Nanobody variants against a NUDIX domain-containing protein

The target was a NUDIX domain-containing protein, and the sequence used may represent a single domain of it. Its site combined strands, loops and helices, presenting aromatic side chains among acidic and basic ones. The binder was a nanobody (VHH) of 118 residues.

Target sequence: MRSSRERANHRHSSIASDGAERRRGAVVSYAERYPLLHRPTHWVWGNLDVQFSTDPPPDELVTNVHAVCFTGAEVVLCRDDRDRWLLPGGTREQHESIEDCLARELLEEAGARPTGPPTWLGAHYATAKDPVPYRDWHPHPNKAWLWVAVDVALTATPTNPPDAEQIVEVRAFPLDAALRFARTDGDYLPELVALAAELHRH

Starting nanobody: QGQLVESGGGLVQPGGSLRLSCADAGDGFSLYTLAWYRQAPGKERELVARILPSGSTSYADFVKGRFTISRDNAKSTLYLQMNSLKPEDTAMYYCARGTERGPLLNYWGQGTRVTVSA

Backbone model:
Amino acid sequence: MRSSRERANHRHSSIASDGAERRRGAVVSYAERYPLLHRPTHWVWGNLDVQFSTDPPPDELVTNVHAVCFTGAEVVLCRDDRDRWLLPGGTREQHESIEDCLARELLEEAGARPTGPPTWLGAHYATAKDPVPYRDWHPHPNKAWLWVAVDVALTATPTNPPDAEQIVEVRAFPLDAALRFARTDGDYLPELVALAAELHRH
Amino acid sequence: QGQLVESGGGLVQPGGSLRLSCADAGDGFSLYTLAWYRQAPGKERELVARILPSGSTSYADFVKGRFTISRDNAKSTLYLQMNSLKPEDTAMYYCARGTERGPLLNYWGQGTRVTVSA
């Protein structure tokens, strides 16, 4: 039997960043804990076969950067002009670093500025089924939509450039409300927010 | 959460024509990329045709000019005109919608069956 002190320390250990439970003989993978997030899927708009993984993508595959943003213990959501609560992010521009893409997308969609280093959550790894890339500067056939968690300050209104989502409200929510309000065409976003809350330490 | 409803499938002889329709009960139809996919028995689902909000279209190589995708935003309806049908076109045909807003869950219809046989 493991000592009682050792088990108590496991529940608080920062070393448990891998997210697996420390039970002897069993490791519950992120895929088992977050099955909707890890479910293979297909994205119609790009003819892409997609699967999420917590493995960090190589920089050269990252075509999109998306974020679960925290202000204090609350999660920032962005409401579009169709009354959907979304997580900020978007397409990395040609020759743009991941860091610059993150900062630009947060300003554009959330009016937010990063206040600390991001925690990488993983990526949607996509394989294009078309013979040519969706955008001519993208890697092909493989690319990755990077997800990070990041602390932010809400310092401005969204800039709403004409080629981006039109955001009409930005608001921070307690985690339980954020899990209810996170909206997309996908049922996995509450699990992504939950993963972010698990992995990101303020 | 709209539903996509396909119709227009049926039994047709080789060389024949069918027009598939897909009605979208949801809102925001004009903003979506729309597509027709098909799945034959024992095969993976494959893209047949795609039409962007701009009206730009693209087709799988096997279409070879025989099919035409179109959309009527006023009626929230997607179409696939299928001409010169061949037995290898036999499949369930599905309509689908999505946006470049990632990470998006696709909406799919229930499918309409196309059978091409003598």
């Amino acid at each position: 039997m493991r000592s009682s002190r050792e088990r108590a320390n496991h529940r608080h250990s920062s070393i448990a960043s891998d997210g697996a439970e420390r039970r002897r003989g069993a490791v519950v993978s992120y895929a088992e804990r977050y099955p909707l997030l890890h479910r293979p899927t297909h994205w119609v708009w790009g003819n892409l076969d997609v699967q999420f993984s917590t493995d960090p993508p190589p920089d050269e595959l990252v075509t999109n950067v998306h974020a679960v943003c925290f202000t204090g213990a609350e999660v920032v959501l962005c409401r579009d002009d169709r009354d959907r609560w979304l997580l900020p992010g978007g397409t990395r521009e040609q020759h743009e670093s991941i860091e610059d893409c993150l900062a630009r997308e947060l300003l554009e969609e959330a009016g937010a500025r990063p206040t600390g280093p991001p925690t990488w959550l993983g990526a949607h790894y996509a394989t294009a089924k078309d013979p040519v890339p969706y955008r001519d500067w993208h890697p092909h056939p493989n690319k990755a939509w990077l997800w990070v968690a990041v602390d932010v300050a809400l310092t401005a209104t969204p800039t709403n450039p004409p080629d981006a989502e039109q955001i009409v409200e930005v608001r921070a929510f307690p985690l339980d409300a954020a899990l209810r309000f996170a909206r997309t065409d996908g049922d996995y976003l509450p699990e992504l927010v939950a993963l972010a809350a698990e992995l990101h330490r303020h | 959460q709209g539903q996509l409803v396909e119709s227009g499938g049926g039994l047709v002889q080789p060389g024949g024509s069918l027009r598939l329709s897909c009605a979208d009960a949801g809102d925001g139809f004009s903003l979506y990329t729309l597509a027709w996919y098909r799945q034959a028995p024992g095969k993976e689902r494959e893209l047949v045709a795609r039409i962007l909000p701009s009206g730009s279209t693209s087709y799988a190589d096997f279409v070879k000019g025989r099919f035409t995708i179109s959309r009527d935003n006023a009626k929230s309806t997607l179409y696939l005109q299928m001409n010169s049908l061949k037995p290898e076109d036999t499949a369930m045909y599905y309509c689908a919608r999505g946006t470049e807003r990632g990470p998006l869950l696709n909406y799919w219809g229930q499918g309409t069956r196309v059978t091409v046989s003598a």

All structures and effects on binding were computed, and none was tested by experiment. Residues are numbered sequentially along each chain, not by an antibody scheme.

In the starting model, the binder's CDR3 loop lay against target Trp43, Trp45, Trp145 and Tyr188, and formed salt bridges with target Glu109 and Arg135. CDR1 reached target Arg82 and Arg84, CDR2 paired with target Asp130, and the binder's framework residues Tyr37 and Trp108 rested against target His42 and Val44.

1. Changing binder glycine 98 to glutamate was predicted to make binding weaker than in the starting design. Gly98, in CDR3, had only grazed target Trp45, and the variant could not be placed reliably on the target. A charged side chain may have been hard to fit beside that ring, or the loop may have needed glycine's backbone freedom. The change was dropped.

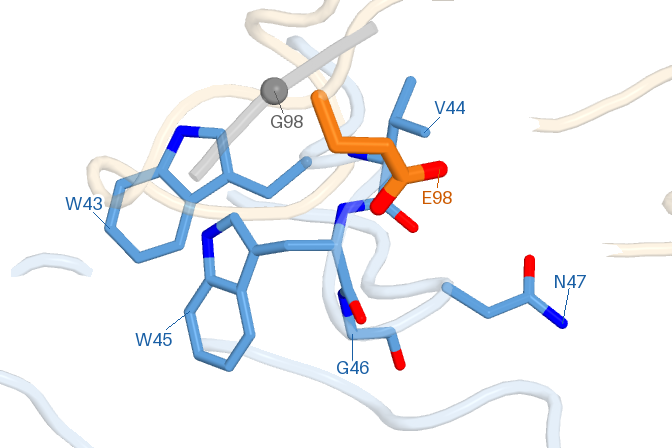
Glycine 98 to glutamate, laid onto the earlier pose near target Trp43, Val44 and Trp45, with the old residue gray, the new one orange and target residues blue. Here and below, any dashes link polar atoms that lie close in one sampled model; the text counts only contacts that most of the models share.

2. Changing glycine 28 to tryptophan, in the binder's CDR1, was predicted to leave affinity about where it was. A marginal contact with target Arg82 gave way to packing against target Asp163, and the nanobody shifted. Binder Thr33 gained hydrogen bonds to target Tyr134 and the Trp45 backbone, while binder Tyr37 lost its contacts with target His42 and Val44. These gains and losses may have offset each other, and Gly28 was kept.

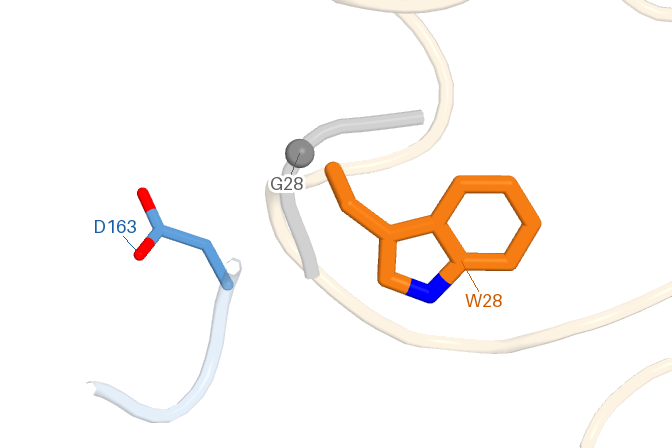
Glycine 28 to tryptophan beside target Asp163, with the old binder laid onto the new pose.

3. The design changing arginine 101 to histidine performed worse in the model than the best design so far. From CDR3, Arg101 had formed a salt bridge with target Glu109, hydrogen-bonded to the target Leu87 backbone and leaned against target Leu86 and Glu165. No dependable pose emerged for histidine. Being shorter and mostly uncharged, it was probably a poor partner for this acidic patch.

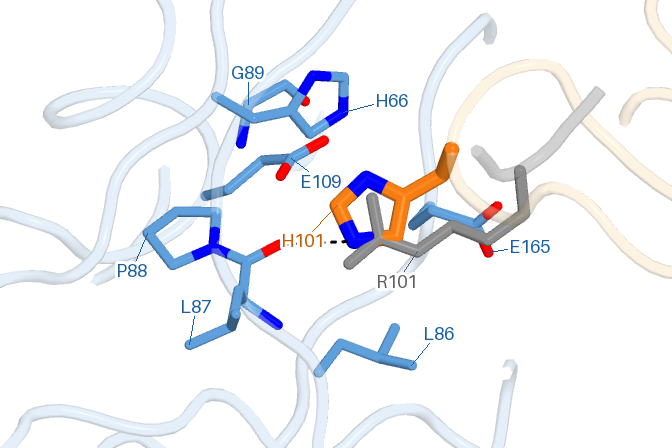
Arginine 101 to histidine, with target Leu86, Leu87, Glu109 and Glu165.

4. With binder arginine 101 changed to leucine, the target was predicted to be engaged less well than by the best design so far. The variant's placement was too uncertain to assign contacts. Leucine can mimic arginine's hydrocarbon stem, but it offers neither a charge for target Glu109 nor a side-chain hydrogen bond, which plausibly explained the loss. Arg101 stayed.

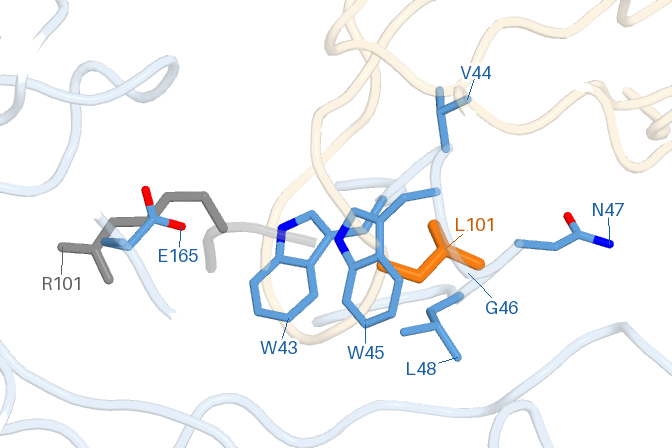
Arginine 101 to leucine, laid onto the earlier pose, with target Trp43, Trp45 and Glu165.

5. The binder with glutamate 100 changed to leucine was a weaker predicted hit than the best design so far. In CDR3, Glu100 had lain against target Trp45 and Tyr134 while forming a salt bridge with target Arg135. The leucine variant found no convincing binding arrangement. Although leucine generally suits aromatic neighbors, it could not replace the charge pair, and it was not kept.

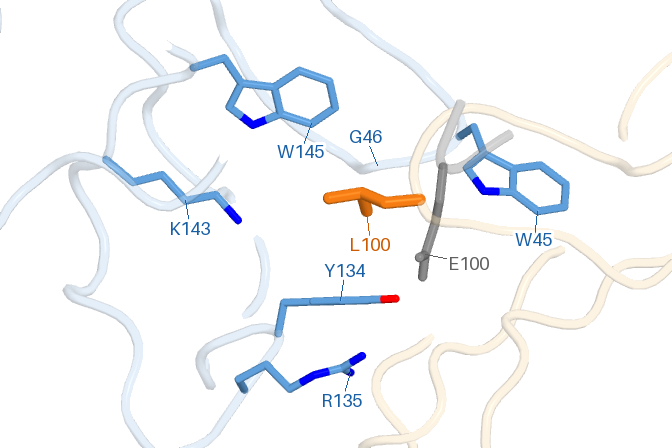
Glutamate 100 to leucine among target Trp45, Tyr134, Arg135 and Trp145.

6. Modeling the change of threonine 33 to tyrosine suggested poorer binding. Thr33, in the binder's CDR1, had sat against target Trp45, whereas the tyrosine variant had no trustworthy pose. The much larger ring may have crowded a space suited to a small side chain. The starting nanobody remained the best design so far.

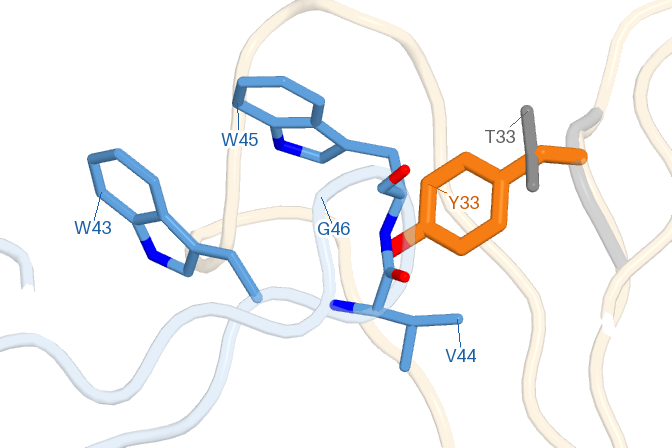
Threonine 33 to tyrosine, laid onto the earlier pose, beside target Val44, Trp45 and Gly46.

7. Changing glycine 102 to serine was predicted to make binding stronger. This CDR3 glycine had only brushed target His66 and Trp145, while serine hydrogen-bonded to target Arg84 and Asp185. Nearby, binder Glu100 gained a hydrogen bond to target Thr91 and contact with target Trp145. Binder Leu104 left target Asp185 and replaced binder Pro103 against target Tyr188, and binder Thr99 lost its backbone hydrogen bond to target Trp45. The benefit may have come from the new polar contacts or from a resettled, less flexible loop. Ser102 was carried forward.

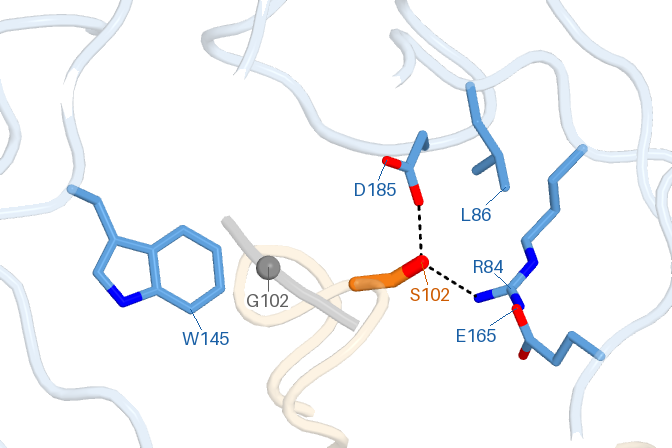
Glycine 102 to serine, with target Arg84, Trp145 and Asp185.

8. Changing binder arginine 101 to tryptophan was predicted to reduce affinity sharply compared with the Ser102 design. There, arginine had paired with target Glu109, hydrogen-bonded to the target Gly89 backbone and rested against target Glu165. Tryptophan made only glancing contacts with these residues and their neighbors. As with histidine and leucine, the likely shortcoming was the loss of a long, positively charged side chain, and Arg101 was retained.

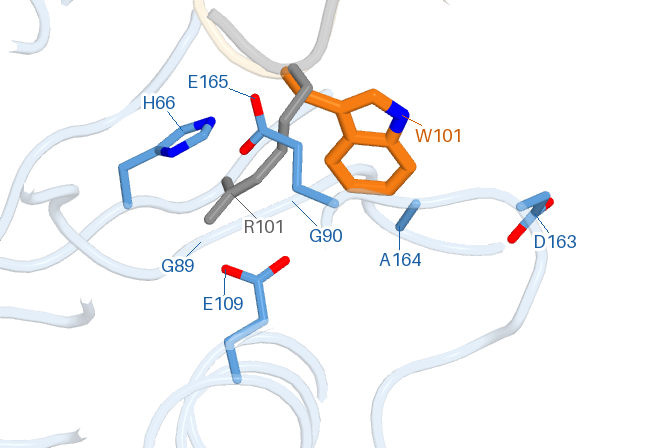
Arginine 101 to tryptophan, with target Gly89, Glu109, Asp163 and Glu165.

9. The design changing binder serine 102 to glutamine performed, by prediction, on a par with the best design so far. Both serine's hydrogen-bond partners were released, leaving only faint contact with target Asp185. Binder Arg101 gained contact with target Ala164, and binder Leu105 lost contact with target Arg84. Serine's hydrogen bonds therefore seemed dispensable, and having a side chain in place of glycine may have mattered more. Ser102 stayed.

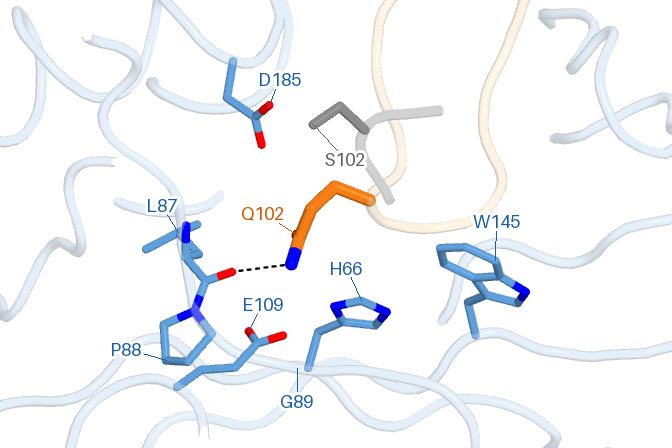
Serine 102 to glutamine, with target His66, Trp145 and Asp185.

10. With binder glutamate 100 changed to aspartate, the target was predicted to be engaged far worse. Aspartate kept the salt bridge to target Arg135, the hydrogen bond to Thr91 and the contact with Trp45. It exchanged target Trp145 for Tyr134 and added backbone hydrogen bonds to target Asn64 and Thr91. The nanobody shifted, however, and its Tyr37 left target His42 and Val44. The shorter acid may have pulled the binder out of position, but design 2 lost the same Tyr37 contacts at no clear cost, so the contacts did not fully explain the drop. Glu100 was kept.

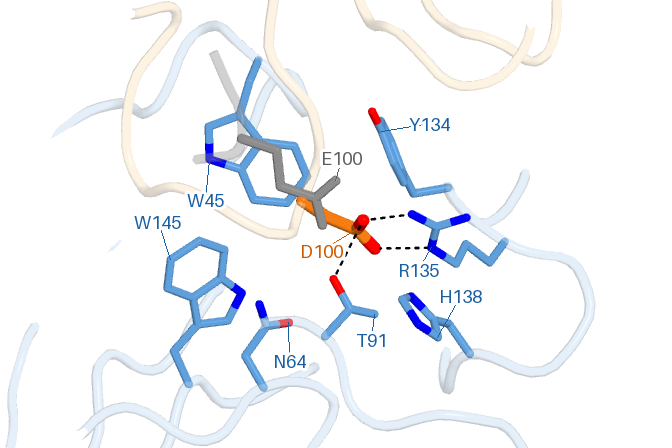
Glutamate 100 to aspartate, with target Trp45, Asn64, Thr91 and Arg135.

11. The binder with asparagine 106 changed to methionine was a weaker computed hit than the best design so far. Asn106, late in CDR3, had hydrogen-bonded to the backbone of target His42 and Val44, whereas methionine merely skimmed target Trp45 and Arg84. The pose moved, giving binder Gln1, Leu31 and Thr33 new contacts but separating binder Tyr37 from target His42 and Val44. The amide had probably provided an anchor that a nonpolar chain could not, and the change was dropped.

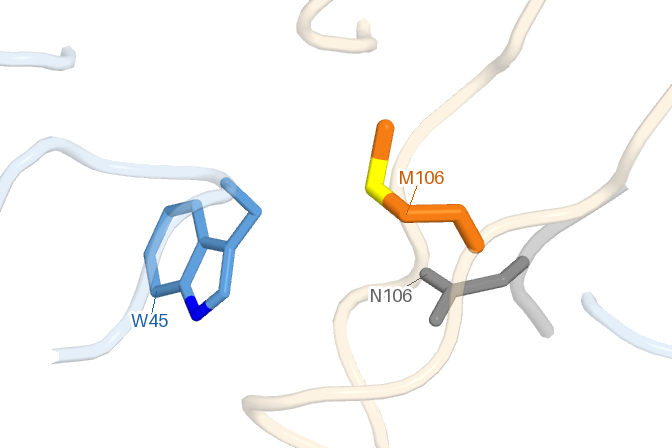
Asparagine 106 to methionine near target Trp45, with the old binder laid onto the new pose.

12. Modeling the change of binder glutamate 100 to tryptophan suggested much poorer binding. Glutamate had fitted against target Trp45 and Trp145 while bonding to target Thr91 and Arg135. No reliable complex was obtained with tryptophan, which removed the charge and presumably added too much bulk between the target's rings. Glu100 again stayed.

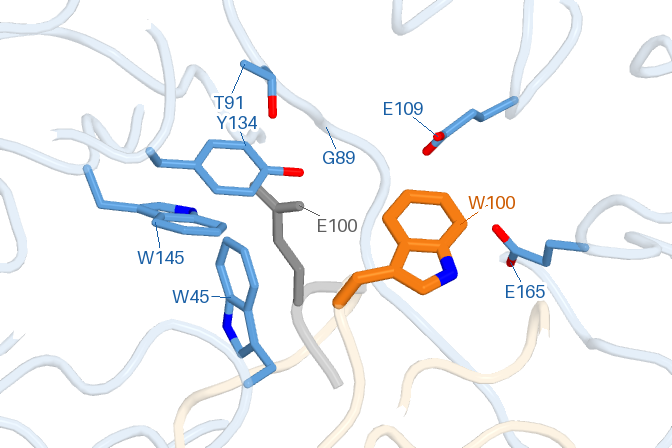
Glutamate 100 to tryptophan, with target Trp45, Thr91, Tyr134 and Trp145.

13. Changing binder asparagine 106 to tyrosine was predicted to make binding far weaker. The ring lay against target Val44 and Trp45, but the hydrogen bonds to the target backbone were gone. In the shifted pose, binder Thr33 and Leu52 reached target Tyr134, while binder Tyr37 lost its hydrogen bonds to target His42 and Asn47. As with methionine, new contacts apparently failed to replace the small amide, so Asn106 was retained.

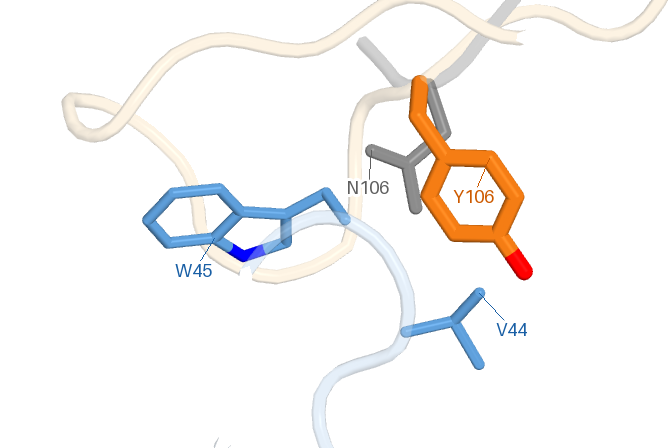
Asparagine 106 to tyrosine beside target Val44 and Trp45, with the old binder laid onto the new pose.

14. Changing leucine 104 to glycine, in the binder's CDR3, was predicted to enhance affinity greatly over the best design so far. Leucine had rested against target Tyr188, whereas glycine only grazed target Trp43 and Tyr188. The contacts did not explain the gain. Removing the side chain may have relieved crowding, or glycine may have allowed an easier backbone turn after binder Pro103. Gly104 was carried forward with Ser102.

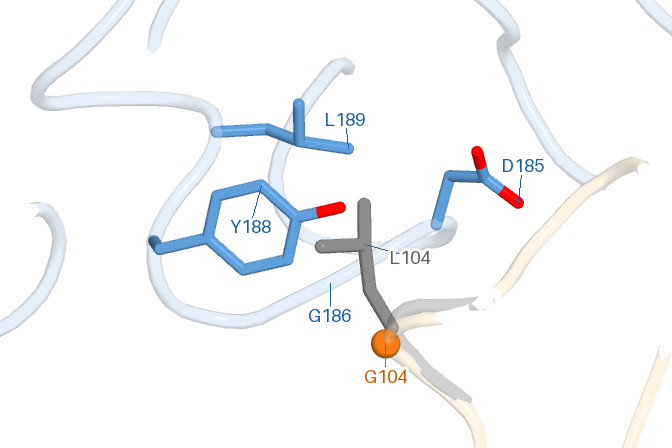
Leucine 104 to glycine, with target Asp185, Gly186, Tyr188 and Leu189.

15. The design changing binder proline 103 to glycine performed worse in the model than the best design so far. Proline's ring had nestled against target Trp43 and Trp145, while glycine offered a backbone hydrogen bond to Trp43. Binder Glu100 lost its hydrogen bond to target Thr91, and binder Leu105 traded target Arg84 for Gly186. Proline probably supplied both a nonpolar surface and stiffness next to Gly104, and it was kept.

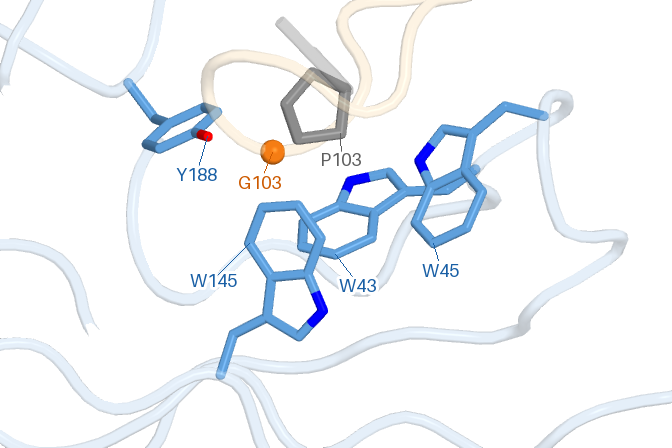
Proline 103 to glycine among target Trp43, Trp45, Trp145 and Tyr188.

The best design overall was design 14, which combined glycine 102 to serine with leucine 104 to glycine. It was predicted to bind far better than the starting nanobody, and its interface was modeled with confidence.

Final nanobody: QGQLVESGGGLVQPGGSLRLSCADAGDGFSLYTLAWYRQAPGKERELVARILPSGSTSYADFVKGRFTISRDNAKSTLYLQMNSLKPEDTAMYYCARGTERSPGLNYWGQGTRVTVSA

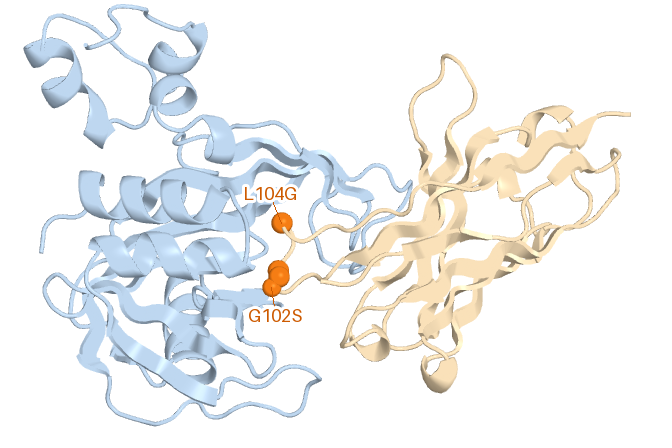
The final complex, with the target pale blue, the binder pale orange and the changed positions 102 and 104 as orange spheres.

The predictions favored a binder whose CDR3 carried the interface. They preferred glutamate at position 100, reaching target Arg135 and Thr91 beside Trp45 and Trp145, and arginine at 101, pairing with target Glu109. Position 103 did better with proline against the target's tryptophans, and 106 with asparagine bonded to the backbone of target His42 and Val44. Position 102 suited a polar residue, serine or glutamine, while 104 strongly favored glycine over leucine. Around this loop, binder Tyr32 met target Arg82, binder Thr33 met target Trp45, binder Arg50 paired with target Asp130, and framework Tyr37 and Trp108 covered target Val44. The models argued against shortening or removing the acid at 100, losing the positive charge at 101, loosening 103 to glycine, putting glutamate at 98 or tyrosine at 33, and placing larger, less polar side chains at 106.